# Designing an antibody Fv against a Burkholderiaceae phage protein

The target is a phage protein from Burkholderiaceae, possibly a single domain of it: MSLTSLQAEHVAKVYPECRAEMTGYLKGSAQVVIYRQDECGDDVPPYAIRVEGTDFWIDCCATPEDARKRAEMLGLMVLKVQG

The starting Fv, numbered sequentially along each chain: VH: EVQLVQSGAEVKKPGASVKVSCKASGYGFILSSAYWVRQAPGQGLEWIGEIFNNLGIKNFNEKFKSRATLTVDTSTSTAYLELSSLRSEDTAVYYCARFRPRSYWGQGTLVTVSS VL: DIQMTQSPSSLSASVGDRVTITCKASQNIKTYLAWFQQKPGKAPKGLIRSASILLSGVPSRFSGSGSGTDFTLTISSLQPEDFATYYCQQAYSDEKTFGQGTKVEIK

This is the structural model for those sequences.
Amino acid sequence: MSLTSLQAEHVAKVYPECRAEMTGYLKGSAQVVIYRQDECGDDVPPYAIRVEGTDFWIDCCATPEDARKRAEMLGLMVLKVQG
Amino acid sequence: EVQLVQSGAEVKKPGASVKVSCKASGYGFILSSAYWVRQAPGQGLEWIGEIFNNLGIKNFNEKFKSRATLTVDTSTSTAYLELSSLRSEDTAVYYCARFRPRSYWGQGTLVTVSS
Amino acid sequence: DIQMTQSPSSLSASVGDRVTITCKASQNIKTYLAWFQQKPGKAPKGLIRSASILLSGVPSRFSGSGSGTDFTLTISSLQPEDFATYYCQQAYSDEKTFGQGTKVEIK
């Protein structure tokens, strides 16, 4: 399936080395988990949207509500929110 | 903290195969994808390929495509590079890497191919 | 594949000097370029992503610029710990490629 315009905009903004993997997960409407991350520094928003069963972050957001909204806008299925 | 820990140095004869492992450590971390790079003595970095295991996608430098096999065992958080039909020019340090959520690099694995 | 050509292949500079390394792509790669630092005997370390975005923990004396085919890594005031080889890498295509490297030596 082709990317939606919102998905294409997201892919265009990610780091180049992540573009192919990001495109794959968005085209596949990946299942995601939202959780409070402590893996990165203060300049990374605390709620990560992670593809279920992987180490791959779709995005990070300031609140769990923003993360759910972002995931849904990107056509992703939120399985659960942790923390 | 997540670390990528690679298998030890290998000495192989021409025509043999080598399988280099790359294990992610860290509680709760699931290694699902990996990038592979090598560096021959005194030379620059050479990209070998990448695997996005959950997606079933592998991309290769065409130079290696016929000889390289990339796999991931998510149950052990371990990625593997297997390179077959080894030649002396395959002598190099082999690195695994992962760039999300952060940039992680393995310590490197020296593979020496000599007759 | 997309060929990446770095200039110079090596250079010598004094502490405090401004150092500029260039990277030229054989075709338009937009801003899909990263810079890596590698010290002898160590794995590479990322410095810059998307041509100009400095990675967390990288000193502010490092900067990157460019888009399309011509890219520059700049070290504004060279320090002794900056002795290393620097590589650019394009990630525009599925088949990633590195430049040949630029060795920076401290006088």

All structures and outcomes here are model predictions, and experiments might show different effects on binding.

## The heavy chain loops near target E21 and D55

Round 1 makes three heavy edits: S to T at position 33, F to Y at position 52 and R to L at position 102. The variant ranks worse than the starting design. Originally, heavy S33 hydrogen-bonds to target E21, heavy F52 rests on target A20 and E21, and heavy R102 lies against target C40. The variant has no reliable placement, so its new contacts are unknown.

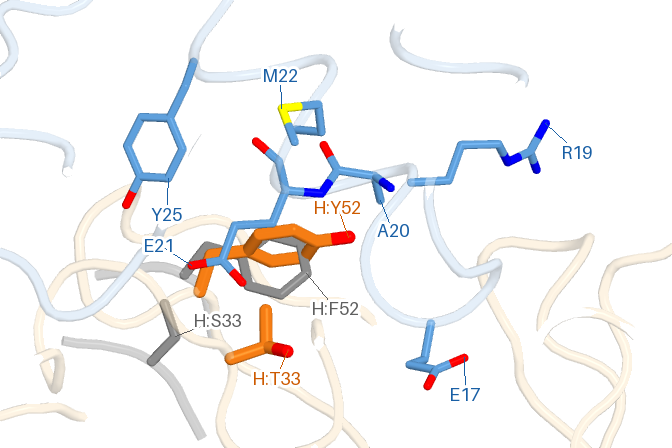
Heavy F52Y and S33T are overlaid on the earlier pose near target A20 and E21, with old side chains gray, new ones orange and target residues blue. Each close-up shows one of several predicted models, with close polar atoms joined by dashes; some don't hold up in repeat predictions, and the text doesn't count them.

Round 2 changes heavy S to N at position 32, and it ranks lower. The serine only grazes target T54 and D55, yet with asparagine the pose becomes uncertain. There may be little room for a larger amide.

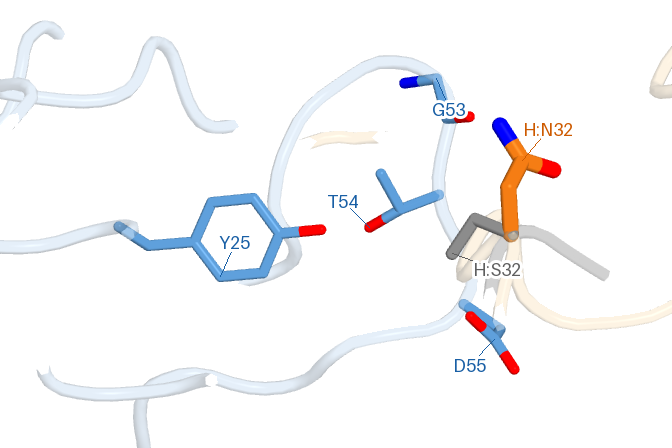
Heavy S32N is overlaid on the earlier pose beside target T54 and D55.

In round 3, heavy R to K at position 98 ranks worse. The arginine lies against target D55 and forms a salt bridge with it. Lysine keeps the charge but yields no dependable pose, suggesting that arginine's reach or its broad hydrogen-bonding group matters.

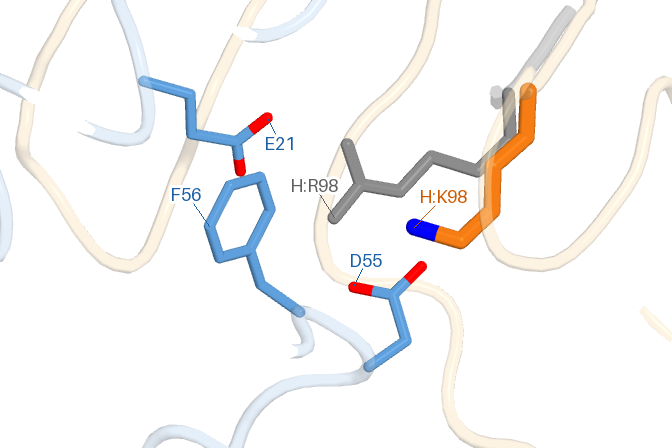
Heavy R98K is overlaid on the earlier pose near target E21 and D55.

Round 4 combines heavy F to Y at position 29, L to Y at position 55 and R to K at position 100. The combination ranks lower. Beforehand, heavy F29 touches target D55, and heavy L55 covers target E21, G24 and Y25. Heavy R100 lies along target C18 and F56 and hydrogen-bonds to the backbone of target W57 and I58. With the new pose unresolved, no single edit can be blamed.

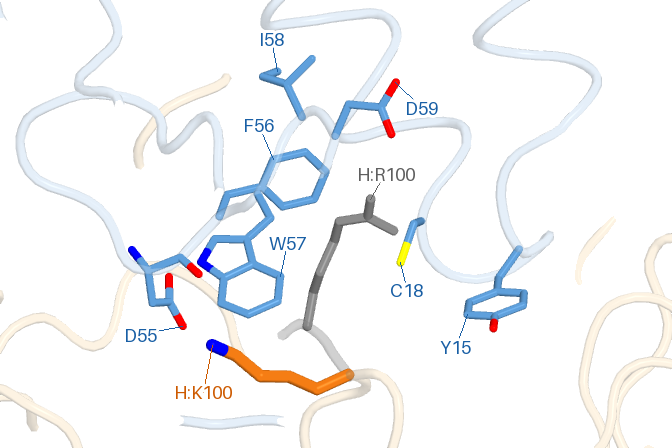
Heavy R100K is overlaid on the earlier pose near target C18, F56 and W57.

## Loop edits across both chains

Round 5 brings heavy L to Y at position 31, heavy R to D at position 100 and light D to R at position 94. It ranks worse. Heavy L31 only brushes target D55, and light D94 has no lasting contact. The variant cannot be placed reliably, but a short, negative aspartate probably cannot replace heavy R100's hydrogen bonds to the target backbone.

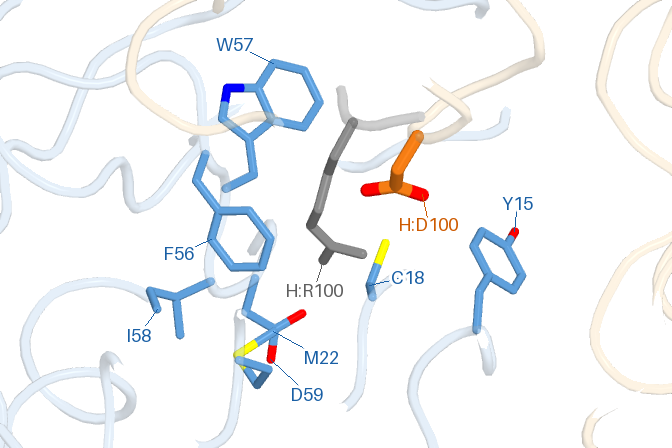
Heavy R100D is overlaid on the earlier pose near target F56, W57 and I58.

In round 6, heavy L to M at position 55, light A to T at position 91 and light S to L at position 93 together rank lower. Besides heavy L55's patch, these edits involve light A91, against target P16, and light S93, at the edge of target R19. Both light side chains grow, so crowding is possible, though the pose is too uncertain to show it.

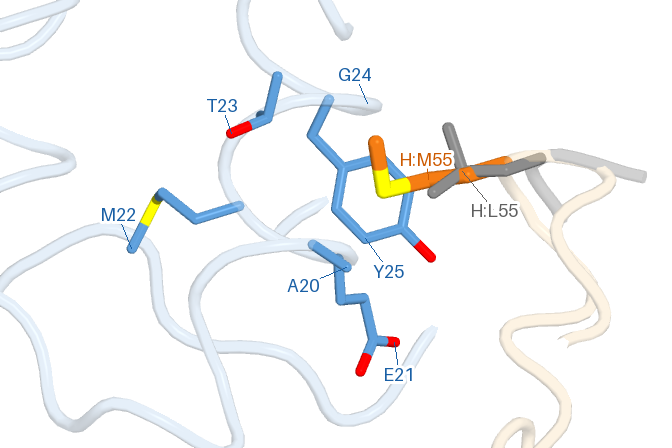
Heavy L55M is overlaid on the earlier pose near target E21, G24 and Y25.

Round 7 changes heavy F to S at position 29. This ranks far higher and becomes the best design so far. The phenylalanine lay against target D55, whereas the serine makes no steady contact, and the pose shifts. A large ring is a poor partner for a carboxylate, and removing it plausibly lets the loops settle. In the shifted pose, heavy R98 forms salt bridges with both target E21 and D55.

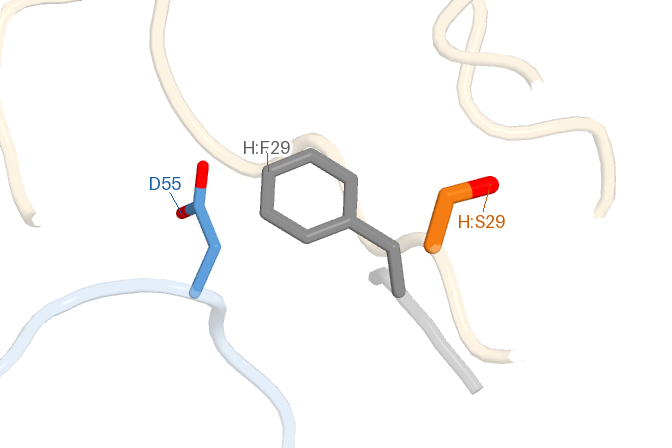
Heavy F29S is shown with target D55.

## The contacts around target Y15, P16 and E21

Keeping heavy S29, round 8 tries heavy F to W at position 52, light R to Y at position 49 and light S to N at position 56. The result ranks far worse. The edits affect heavy F52's contact with target A20 and E21, light R49's with target Y15, and light S56's hydrogen bond to target D43. No trustworthy pose emerges to show which matters most.

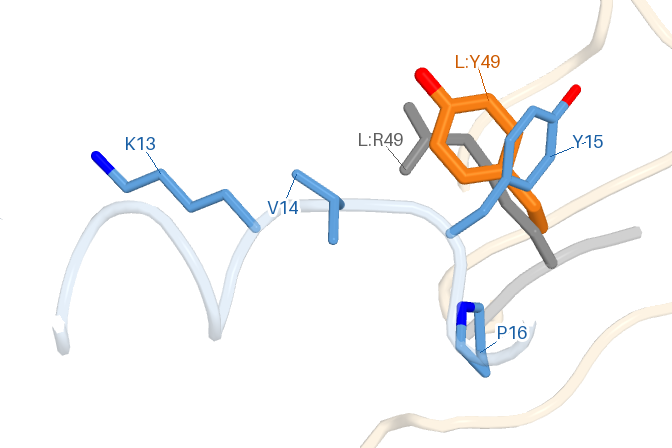
Light R49Y is shown near target K13, Y15 and P16.

Round 9 introduces heavy F to V at position 52, heavy R to H at position 98 and light A to L at position 91. It ranks far lower. Histidine is shorter than arginine and mostly uncharged, so it is unlikely to bridge target E21 and D55. Valine also removes the ring over target A20, and leucine adds bulk at target P16. The pose is undetermined, leaving these explanations tentative.

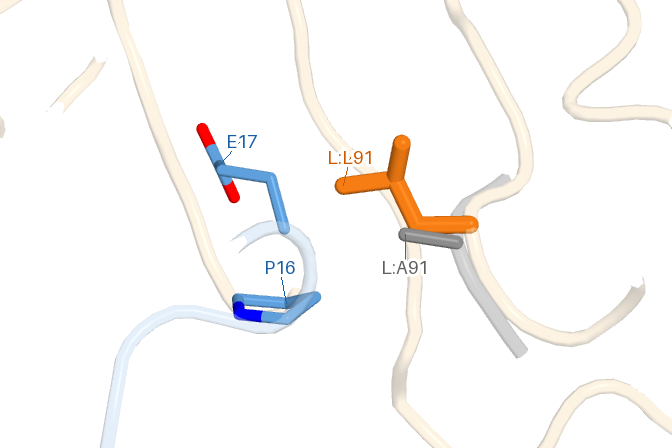
Light A91L is overlaid on the earlier pose beside target P16 and E17.

## Heavy CDR3 and the target's acidic loops

Round 10 makes heavy S to G at position 33, R to K at position 100 and S to R at position 103. The variant ranks better, and all three edits carry forward. Heavy G33 gives up the hydrogen bond to target E21 and just grazes target D55. Heavy K100 loses arginine's contacts with target C18 and I58 but forms a salt bridge with target E39, lies against target D55 and F56, and bonds backbone to backbone with target W57.

Where serine had no steady contact, heavy R103 meets target Y15 and pairs with target E17. Heavy V2 and Y104 also reach target E39. Better charge pairing may explain the gain, though no edit is isolated. Lysine at heavy 100 also appeared in round 4, so the surrounding residues evidently matter.

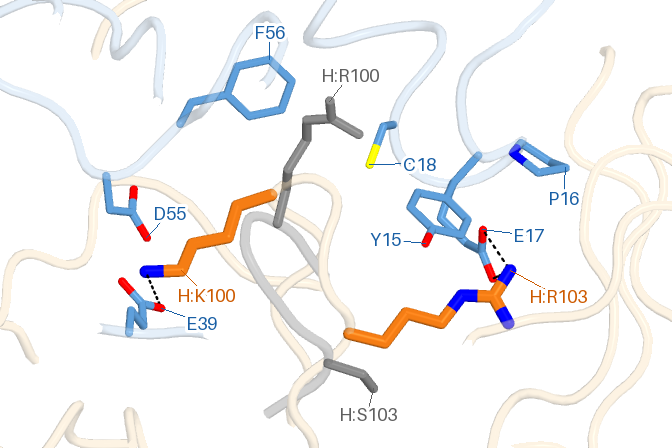
Heavy R100K and S103R are shown with target Y15, E17, E39 and F56.

In round 11, heavy L to I at position 55, K to N at position 100 and R to D at position 102 rank worse. Heavy I55 keeps leucine's contacts. Heavy N100 still reaches target F56 and W57 but loses the salt bridge to target E39, and heavy D102 lets go of target C40. Heavy V2 and Y104 lose target E39, and light S56 loses its hydrogen bond to target D43. Making the loop less positive probably suits this acidic surface poorly.

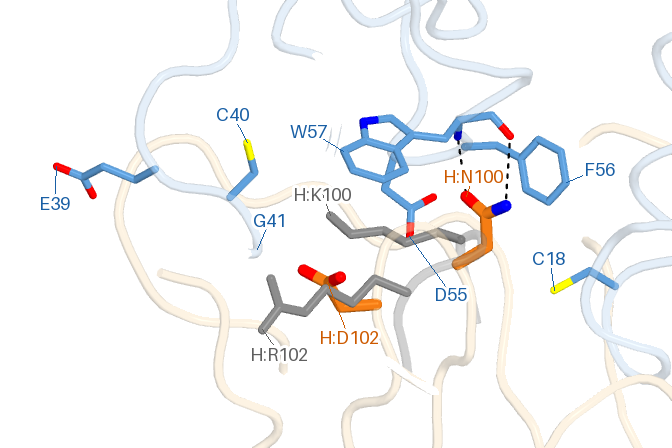
Heavy K100N and R102D are shown near target E39, C40 and W57.

Round 12 tests heavy I to H at position 30, N to H at position 54 and R to I at position 98. It ranks far lower. Before the edits, heavy I30 touches target T54 and D55, and heavy N54 touches target T54. The new pose is unreliable, but isoleucine cannot form heavy R98's two salt bridges, a likely cost given round 3.

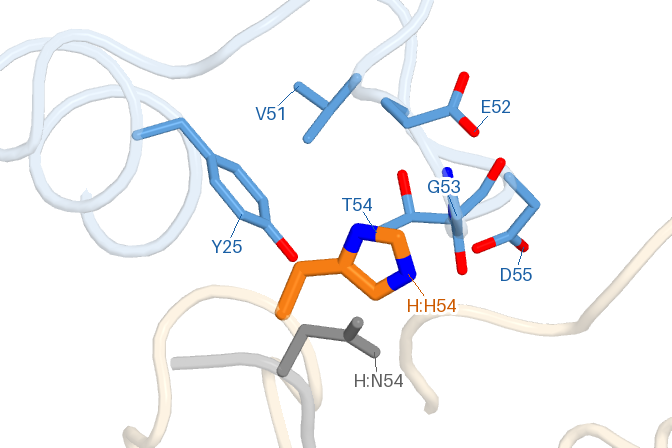
Heavy N54H is overlaid on the earlier pose near target Y25 and T54.

With heavy S to T at position 32, round 13 ranks about the same, and serine stays. Both residues sit against target T54 and hydrogen-bond to target D55 through backbone and side chain. Threonine retains the hydroxyl, unlike round 2's asparagine, and its extra methyl seems to add nothing.

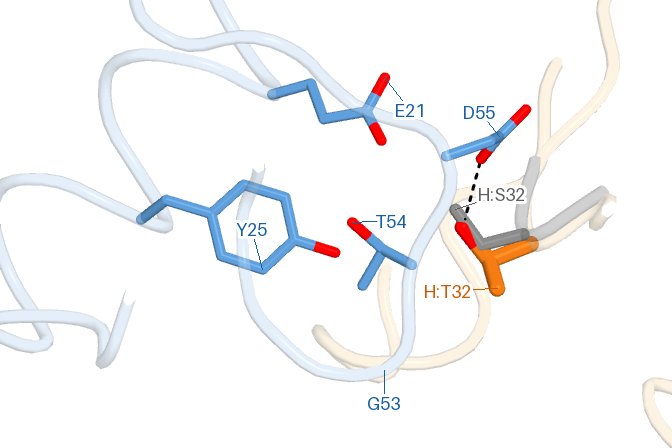
Heavy S32T is shown with target T54 and D55.

## Where heavy and light loops meet the target

Round 14 combines heavy P to A at position 101, light T to I at position 31 and light K to S at position 96. It ranks higher and becomes the best design so far. Heavy P101 touched target Y15, C18 and W57, while the alanine touches target V44 and W57. Heavy F99 takes over target Y15 and C18, and light Y32 gains target P16. Light I31 newly grazes target A12, and light position 96 has no steady contact either way.

The gain comes despite heavy R103 losing its salt bridge and heavy V2 and Y104 losing target E39. Removing proline's ring may let the loop fit more snugly, but the light edits could contribute too.

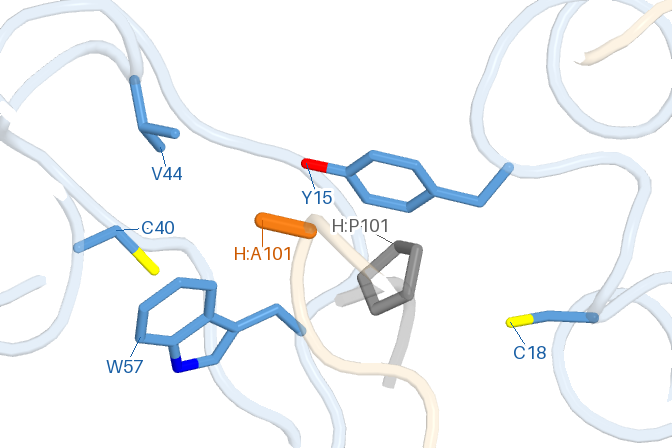
Heavy P101A is shown among target Y15, C18, V44 and W57.

In round 15, heavy N to Y at position 54, heavy Y to K at position 104 and light R to I at position 49 rank far worse. Heavy Y54 keeps target T54 and adds target Y25, while heavy K104 loses tyrosine's faint contact with target E39 and C40. Light I49 retains target Y15 but loses arginine's contact with target E17 and its hydrogen bond to the target K13 backbone. Light D94's salt bridge to target R19 also disappears. The lost polar contacts plausibly outweigh the added aromatic one.

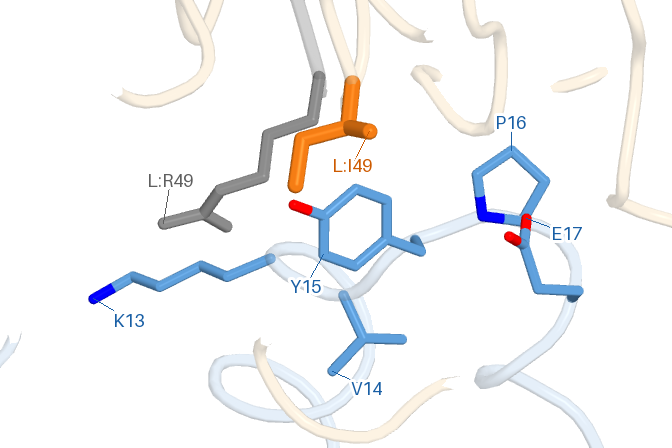
Light R49I is shown with target K13, Y15 and E17.

## What the target asks of a binder

The best design overall comes from round 14 and ranks far higher than the start, with a confidently predicted interface. It carries heavy S29, G33, K100, A101 and R103, and light I31 and S96.

Its sequence is: VH: EVQLVQSGAEVKKPGASVKVSCKASGYGSILSGAYWVRQAPGQGLEWIGEIFNNLGIKNFNEKFKSRATLTVDTSTSTAYLELSSLRSEDTAVYYCARFKARRYWGQGTLVTVSS VL: DIQMTQSPSSLSASVGDRVTITCKASQNIKIYLAWFQQKPGKAPKGLIRSASILLSGVPSRFSGSGSGTDFTLTISSLQPEDFATYYCQQAYSDESTFGQGTKVEIK

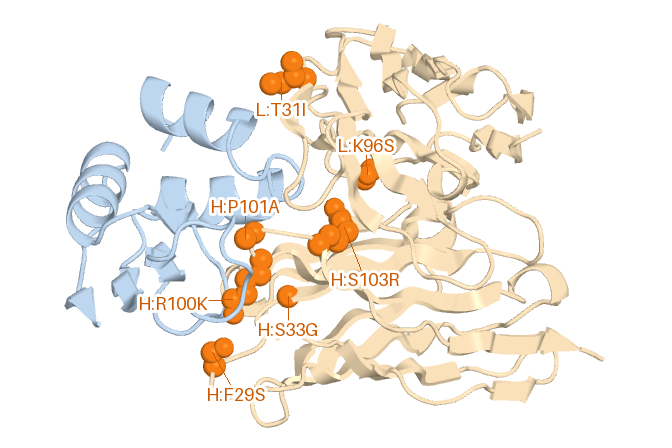
The final complex shows the target in pale blue, the binder in pale orange and side chains that differ from the start as orange spheres.

The predictions favor complementary charges: arginine at heavy 98 for target E21 and D55, lysine at heavy 100 for target E39, and aspartate at light 94 for target R19, which the backbone of light 91 to 93 also holds. Around target D55, they favor a small residue at heavy 29 and serine or threonine at heavy 32.

Heavy F52 and L55 supply nonpolar cover around target A20 to Y25, heavy F99 covers target Y15 and C18, and small heavy A101 fits against target V44 and W57. On the light chain, Y32 rests on target P16, R49 reaches target K13, Y15 and E17, and S56 hydrogen-bonds to target D43.

The predictions argue most directly against a bulky ring at heavy 29, asparagine at heavy 32 and lysine at heavy 98. Less certainly, because these edits come only in groups, they disfavor acidic residues at heavy 100 or 102, replacing heavy F52 or light R49, and enlarging light A91.